Side-chain preferences of a minibinder against an Acetobacteraceae tail assembly chaperone

A tryptophan on a helix marks the binding site on this tail assembly chaperone from Acetobacteraceae, with nonpolar side chains and several acidic ones around it. The structures and binding outcomes described here are all computed, and none is a laboratory measurement.

Target sequence: MADIASFRRNVDAAKAGVIVTTGPEWDNMKLRVRPQNEAFDDALARAKSDLVRQARSEGRLKPREGYEQLPISERQALGNRVCLEQLFVEPVEVTMGGVPVTAAQYRELAQTAEFADLMDAVWAAVEIATSQRRVQVETAKGNSSPPSNDTSNGAALPA

Starting binder sequence: MSLRELRRRKERLQREKRRIQELAFMAFVAKDHEDWEKYMQQLKEVQRQIKEVEKEIEEKEKRQ

Predicted complex (target, then binder):
């Protein structure tokens, strides 16, 4: 007998993400993000394929050209969008002019040139979360002394 | 440093930041954790330098 209520809880927990403090370079802004995951990888692959088809239909790519021939800025914009869709959950205790910033507002602003620093902060948070997850998995596999330099890993990550 | 020199330095730093972001993204997609950590460290340093230059520009513009 399978009860789908347990699947709902598992989906909700997988969407919860982790709260990460980005560091002084981004005013110690807290963001809820997910570590790099299979959903991101799959979404990125689909987005790349869609972009290549669209670019070919618009004459921006020759028929034998692929994703790597697109401008770097366009490839980065695609990566940013997929990251915001798949790995970014919400800002935590973030305001603009004293007003709380919603996840939807953050996503919109982060894709503008004026607020590109918000996008940088998301990538920094994702990198911290991904590195923490990798360390946790390696520690669980080894069942050994965890690294005592978690702060050192954090310092290396924001660089 | 003059306002013009500060703006030129900011532009150079912003170009370097974009190059580092490209390298970081490629390392992230490739799951090259060592390179990704290295490029994110470089990105953090460039971001710090940009913030310093922006502060100096803002201060000079206020005295204008």
């Amino acid at each position: 007998m399978a009860d789908i209520a347990s699947f709902r809880r598992n989906v909700d927990a997988a969407k919860a993400g982790v709260i990460v403090t980005t560091g002084p370079e981004w005013d110690n802004m807290k963001l809820r993000v997910r570590p790099q995951n299979e959903a991101f990888d799959d979404a990125l692959a689909r987005a790349k394929s869609d972009l290549v088809r669209q670019a070919r239909s618009e004459g921006r790519l020759k028929p034998r050209e692929g994703y790597e021939q697109l401008p770097i800025s366009e490839r980065q914009a695609l990566g940013n969008r997929v990251c915001l869709e798949q790995l970014f959950v919400e800002p935590v205790e973030v305001t603009m002019g004293g007003v709380p910033v919603t996840a939807a507002q953050y996503r919109e602003l982060a894709q503008t040139a004026e607020f590109a620093d918000l996008m940088d902060a998301v990538w920094a948070a994702v990198e911290i979360a991904t590195s923490q997850r990798r360390v946790q998995v390696e520690t669980a596999k080894g069942n050994s002394s965890p690294p005592s330099n978690d702060t050192s890993n954090g310092a290396a990550l924001p660089a | 440093m003059s306002l013009r020199e500060l703006r030129r330095r900011k532009e150079r730093l912003q170009r370097e930041k974009r190059r580092i972001q490209e390298l970081a993204f490629m390392a992230f997609v490739a799951k090259d954790h060592e390179d990704w950590e290295k490029y994110m460290q470089q990105l953090k340093e460039v971001q710090r330098q940009i913030k310093e230059v922006e502060k100096e520009i803002e201060e000079k513009e206020k005295r204008q």

The 64-residue binder has two helices joined by a loop. Its first helix lays Phe25 and Phe28 against target Trp123, while its second reaches from target Arg134 to the target loop bearing Glu25 and Trp26. Each candidate carries mutations of the incumbent, the best binder so far, and is compared with it.

Glu22 to Arg, Lys38 to Tyr, Met40 to Val and Gln41 to Asn together give a far poorer predicted binder. Glu22 had rested on target Ile72, and Met40 on target Ala124 and Glu127, while the other two made little contact. The candidate cannot be placed reliably, so its contacts are unknown.

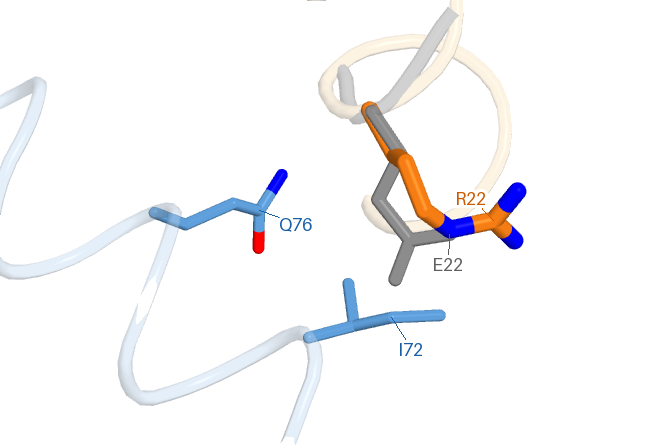
Glu22 to Arg is overlaid on the earlier pose, with the old side chain gray, the new one orange, and target Ile72 and Gln76 blue. Only one of the repeated predictions is pictured each time, with dashes for its possible hydrogen bonds; the text goes by what most predictions agree on, which may be fewer bonds.

With Glu22 to Ala and Lys31 to Pro, the candidate is a poorer predicted binder. Its pose is uncertain, but alanine offers target Ile72 less surface, and proline cannot keep the binder loop's salt bridge to target Asp41.

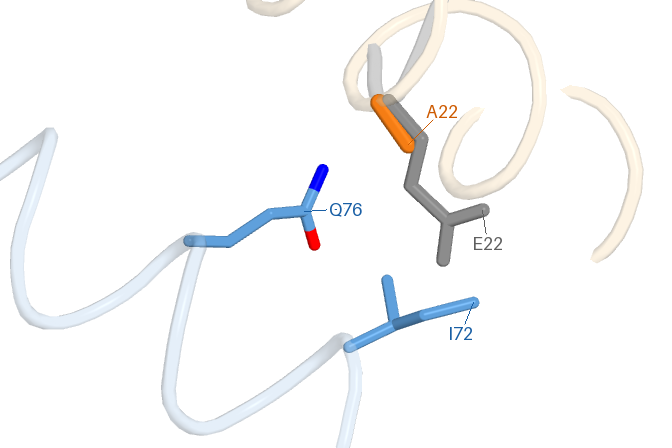
Glu22 to Ala is overlaid on the earlier pose near target Ile72 and Gln76.

Gln21 to Lys, in the first helix, makes a far better predicted binder. A hydrogen bond to target Asp120 becomes a salt bridge with added packing, although binder Phe28 leaves target Val126. Binder Lys17 already pairs with target Asp117 and Asp120, and another positive charge probably suits this acidic patch. This candidate becomes the incumbent.

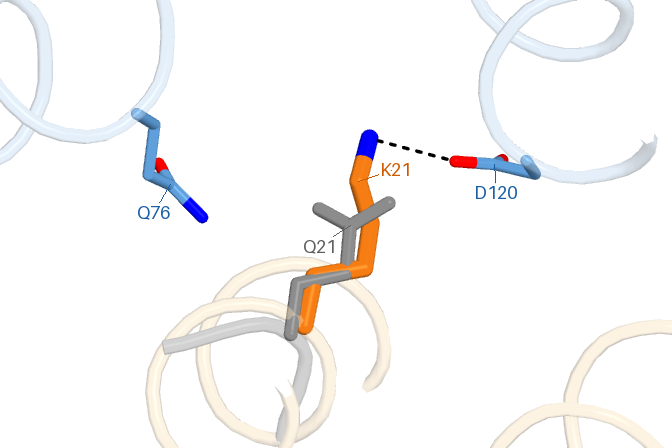
Gln21 to Lys is shown with target Gln76 and Asp120.

Combining Lys17 to Glu, Arg18 to Ala, Glu37 to Ile and Gln47 to Ile yields a far poorer predicted binder. The pose shifts, and Glu17 faces target Asp120 with a like charge where lysine made salt bridges. Repulsion is a plausible cause, but the links from Glu37 to target Arg134 and from Gln47 to target Asp117 also disappear.

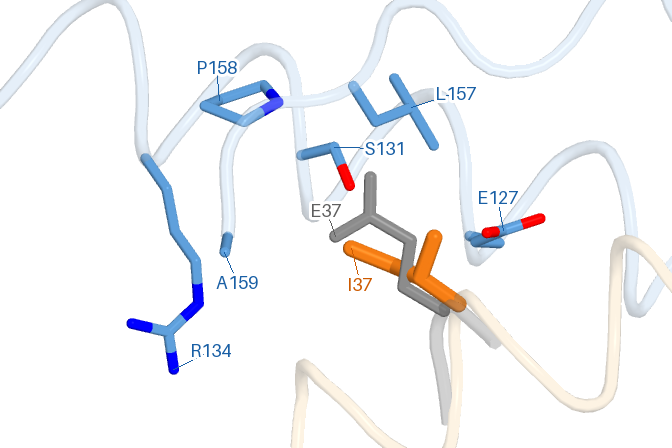
Glu37 to Ile is shown with target Glu127, Ser131 and Arg134.

A far poorer predicted binder results from Glu37 to Gln with Lys44 to Met, both in the second helix. Gln37 gives up the salt bridge to target Arg134, while Met44 still lies against target Glu25 and Trp26 but brings no positive charge. Either lost charge could matter.

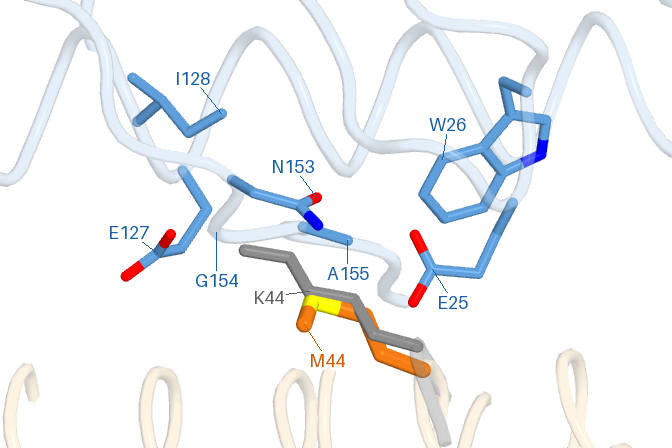
Lys44 to Met is shown with target Glu25 and Trp26.

Lys21 to Asn, with Glu37, Lys44 and Gln47 each changed to His, produces a far poorer predicted binder. The histidines hydrogen-bond to target Glu127 and Glu25, but the salt bridges from position 21 to target Asp120 and from 37 to target Arg134 are gone. Hydrogen bonds appear not to replace these charge pairs.

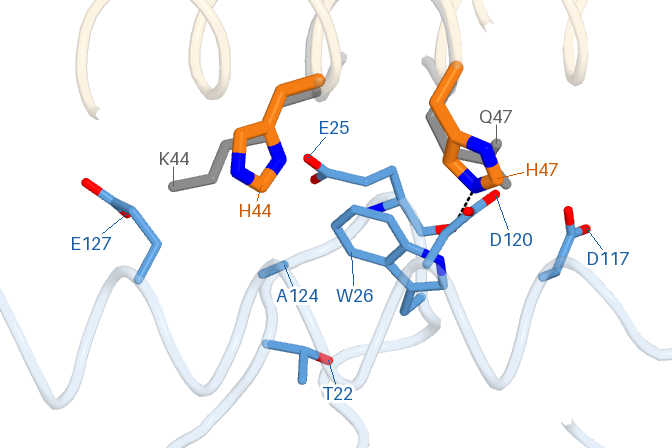
Gln47 to His and Lys44 to His are shown with target Glu25, Trp26 and Asp117.

The candidate bearing Lys17 to Arg, Val29 to Leu, His33 to Phe and Gln47 to Arg is a far poorer predicted binder. Arg17 and Leu29 keep their predecessors' partners, and Arg47 gains a salt bridge to target Asp117. Phe33 only grazes target Arg134 and binder Lys44 leaves target Trp26, but these losses hardly explain so large a decline.

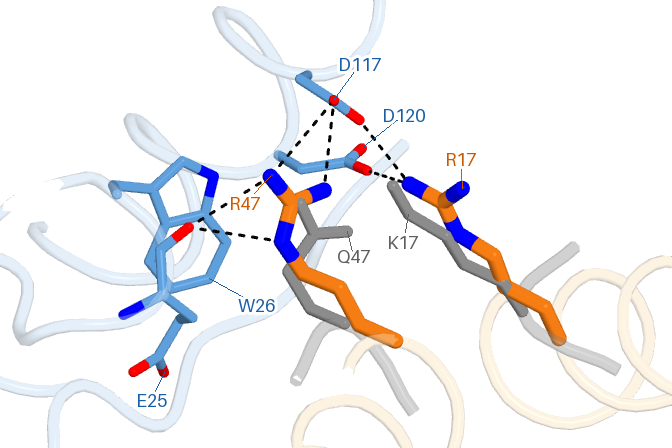
Gln47 to Arg and Lys17 to Arg are shown with target Glu25, Trp26, Asp117 and Asp120.

Glu37 to Asp alone gives a poorer predicted binder. The shorter acid still pairs with target Arg134, remains near the like charge of target Glu127 and adds a hydrogen bond to target Ser131. The contacts do not account for the result.

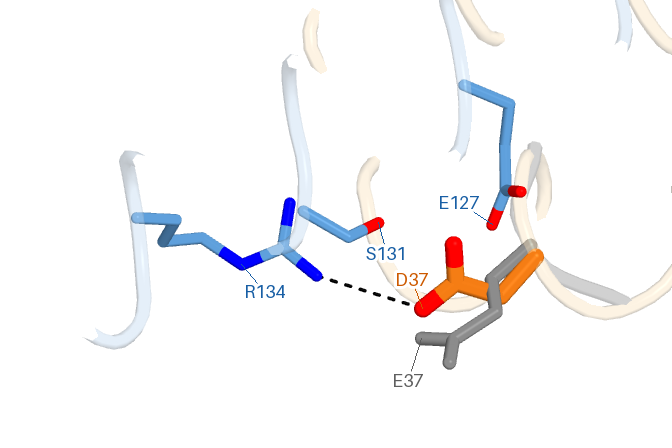
Glu37 to Asp is shown with target Glu127, Ser131 and Arg134.

Pairing Lys31 to His with His33 to Arg makes a poorer predicted binder. The loop's salt bridge to target Asp41 becomes a hydrogen bond, and Arg33 sets a positive charge against target Arg134. Both changes plausibly worsen the charge match.

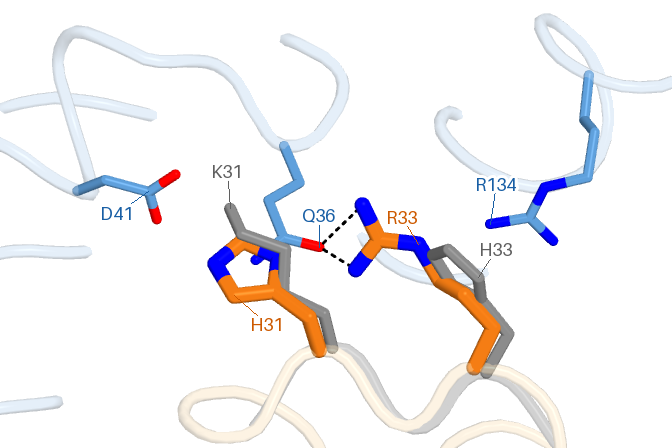
Lys31 to His and His33 to Arg are shown with target Gln36, Asp41 and Arg134.

Lys21 to Tyr, Phe28 to Thr, Lys31 to Met and Gln47 to Leu leave a far poorer predicted binder, with no dependable pose. The mutations remove charges that paired with target Asp120 and Asp41, along with the ring that lay against target Gln36, Phe40 and Trp123.

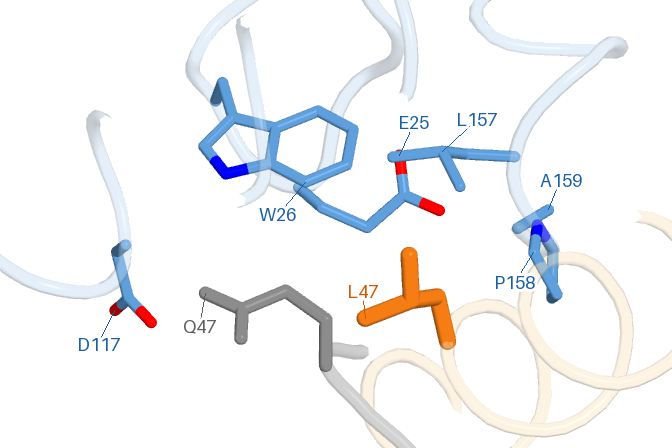
Gln47 to Leu is shown with target Glu25, Trp26 and Asp117.

With Phe25 to Tyr, Phe28 to His, Lys44 to Glu and Lys51 to Arg, the design is a far poorer predicted binder. Its placement is unresolved. More polar rings may fit badly around target Trp123, and Glu44 may repel target Glu25.

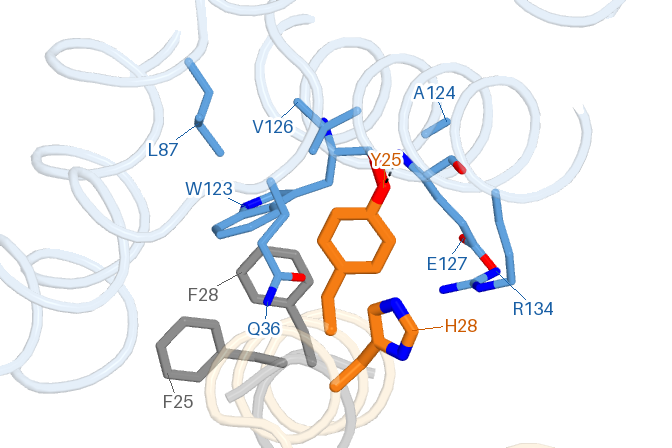
Phe25 to Tyr and Phe28 to His are shown with target Gln36, Leu87 and Trp123.

Glu37 to Leu, Met40 to Phe, Arg48 to Glu and Lys51 to Leu amount to a far poorer predicted binder. Salt bridges to target Arg134 and Asp27 vanish, and the pose moves. Phe40 meets target Trp26 instead of methionine's partners, target Trp123, Ala124 and Glu127, suggesting that a rigid ring fits that space poorly.

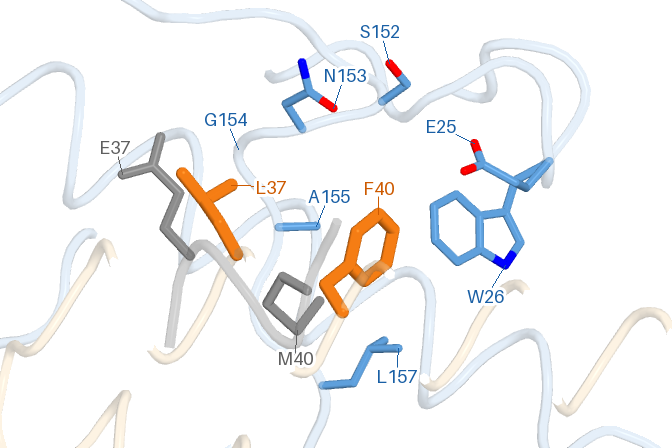
Met40 to Phe and Glu37 to Leu are shown with target Trp26, Ala155 and Leu157.

A far poorer predicted binder follows from Lys17 to Phe, Glu22 to Leu, Phe25 to Ile and Trp36 to Leu. No trustworthy pose emerges. Possible causes include losing the charge facing target Asp117 and Asp120 and the ring against target Gly79 and Trp123.

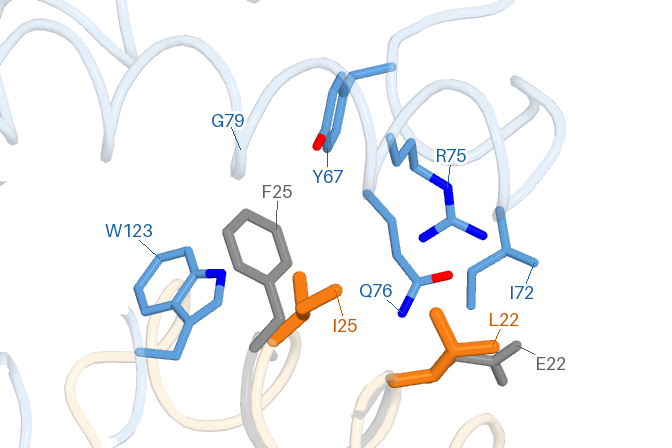
Phe25 to Ile and Glu22 to Leu are overlaid on the earlier pose near target Ile72, Gly79 and Trp123.

Lys21 to Asn with Met40 to Asp gives a far poorer predicted binder, whose position is uncertain. Asparagine cannot form the salt bridge to target Asp120, and aspartate would put an acid where methionine lay against target Trp123, Ala124 and Glu127, probably an unfavorable setting.

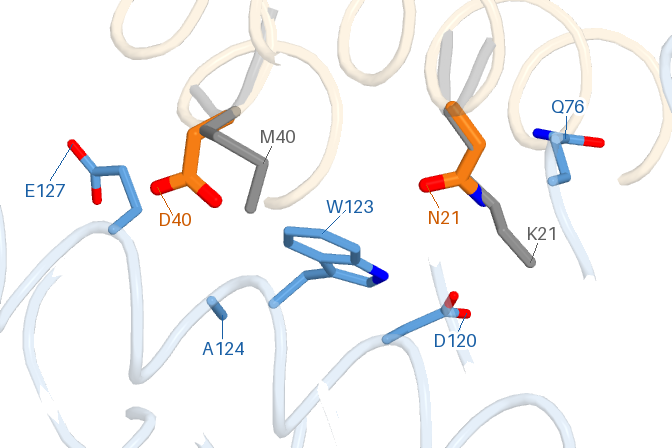
Lys21 to Asn and Met40 to Asp are overlaid on the earlier pose near target Asp120, Trp123 and Glu127.

Changing Lys17 to Arg, Lys21 to Glu, Trp36 to Thr and Lys44 to Asp produces a far poorer predicted binder. Without a reliable pose, repulsion from target Asp120 and Glu25 can only be inferred. Threonine also offers much less surface than the tryptophan that covered target Val126, Glu127 and Thr130.

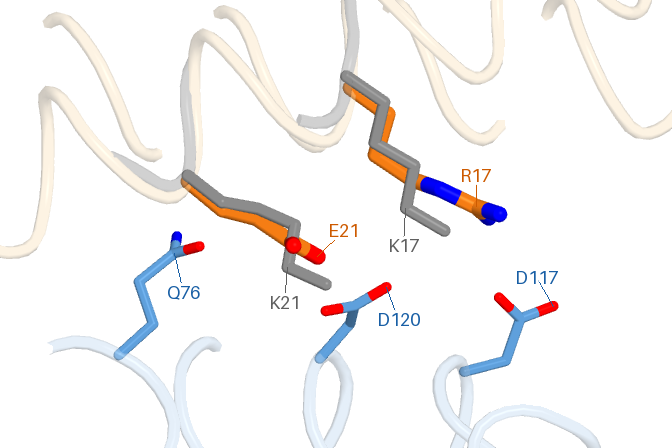
Lys21 to Glu and Lys17 to Arg are overlaid on the earlier pose near target Gln76, Asp117 and Asp120.

Arg18 to Leu, His33 to Tyr, Lys44 to Arg and Gln47 to Ile together make a better predicted binder. Tyr33 reaches target Thr130 as well as Arg134. Arg44 hydrogen-bonds to the backbone of target Thr22 and, along with binder Arg48, gains a salt bridge to target Glu25. Ile47 stays against target Glu25 and Trp26, and Leu18 only brushes target Gln76. The gains apparently outweigh the lost links from position 47 to target Asp117 and from binder Lys51 to target Asp27. All four mutations pass into the new incumbent, though none can be credited alone.

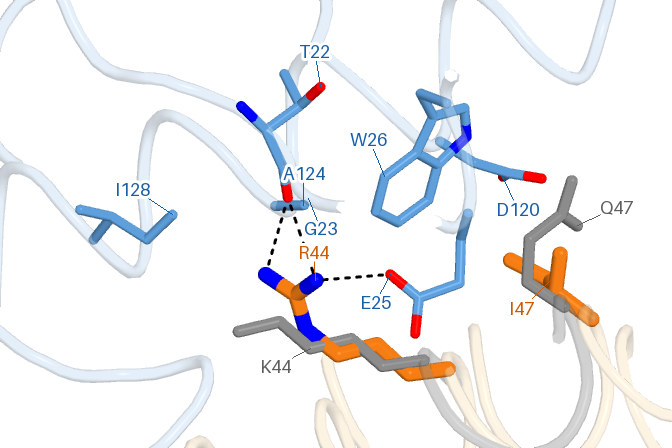
Lys44 to Arg and Gln47 to Ile are shown with target Thr22, Glu25 and Trp26.

With Glu22 to Asp and Trp36 to Phe, the candidate is a better predicted binder and becomes the incumbent. Asp22 keeps the salt bridge that Glu22 had by now formed with target Arg75, and adds packing against target Ile72. Phe36 retains only target Glu127 among tryptophan's partners, while binder Phe28 gains target Leu87. Smaller side chains may let the helices settle better, but their effects cannot be separated.

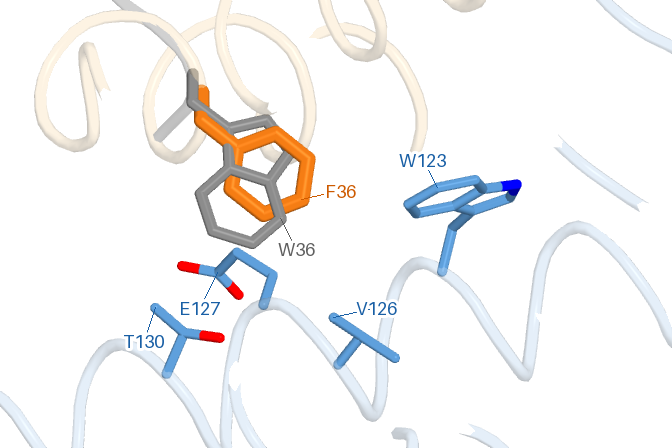
Trp36 to Phe is shown with target Trp123, Val126, Glu127 and Thr130.

Arg4 to Glu, Arg15 to Glu, Met40 to Gln and Lys51 to Gln yield a comparable predicted binder, so the incumbent stays. Positions 4 and 15 make no lasting target contact, Gln40 still lies against target Trp123 and Glu127, and Gln51 keeps a hydrogen bond to the backbone of target Glu25. New contacts with target Ile72 and Gln76 may offset binder Glu37's lost bonds to target Ser131 and Arg134.

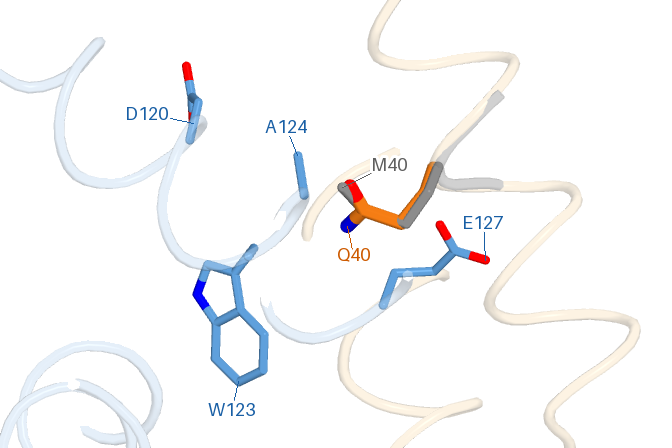
Met40 to Gln is shown with target Asp120, Trp123, Ala124 and Glu127.

The best design overall carries Leu18, Lys21, Asp22, Tyr33, Phe36, Arg44 and Ile47. It is a far better predicted binder than the start, with a confidently modelled interface.

Final binder sequence: MSLRELRRRKERLQREKLRIKDLAFMAFVAKDYEDFEKYMQQLREVIRQIKEVEKEIEEKEKRQ

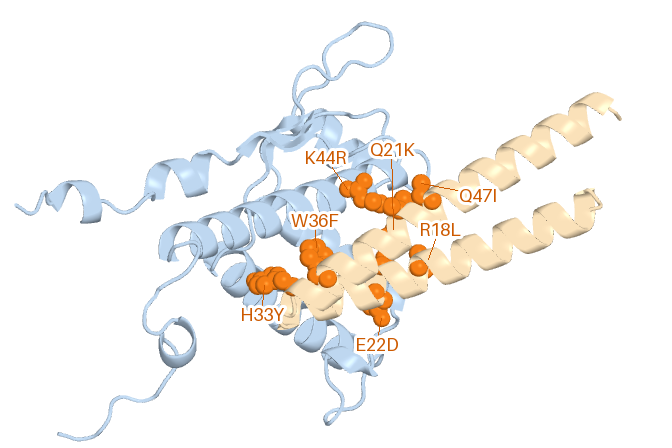
The final complex is shown with the target pale blue, the binder pale orange and side chains that differ from the start as orange spheres.

The predictions favor a nonpolar center bordered by matched charges. Binder Phe25, Phe28 and Met40 gather around target Trp123, with glutamine apparently tolerated at 40 and phenylalanine sufficient at 36. Binder Lys17 and Lys21 meet the acidic patch of target Asp117 and Asp120, and Lys21 is the only gain traced to a single mutation. Binder Arg44, Ile47 and Arg48 supply positive charge and packing at the loop holding target Glu25 and Trp26. Elsewhere, the favored design pairs Asp22 with target Arg75 and Lys31 with target Asp41, and sets Tyr33 and Glu37 against target Arg134, where aspartate at 37 does less well. Mostly on the evidence of combined mutations, the predictions disfavor acids at binder positions 17, 21, 40 and 44, a positive charge at 33, and replacement of Phe25 or Phe28.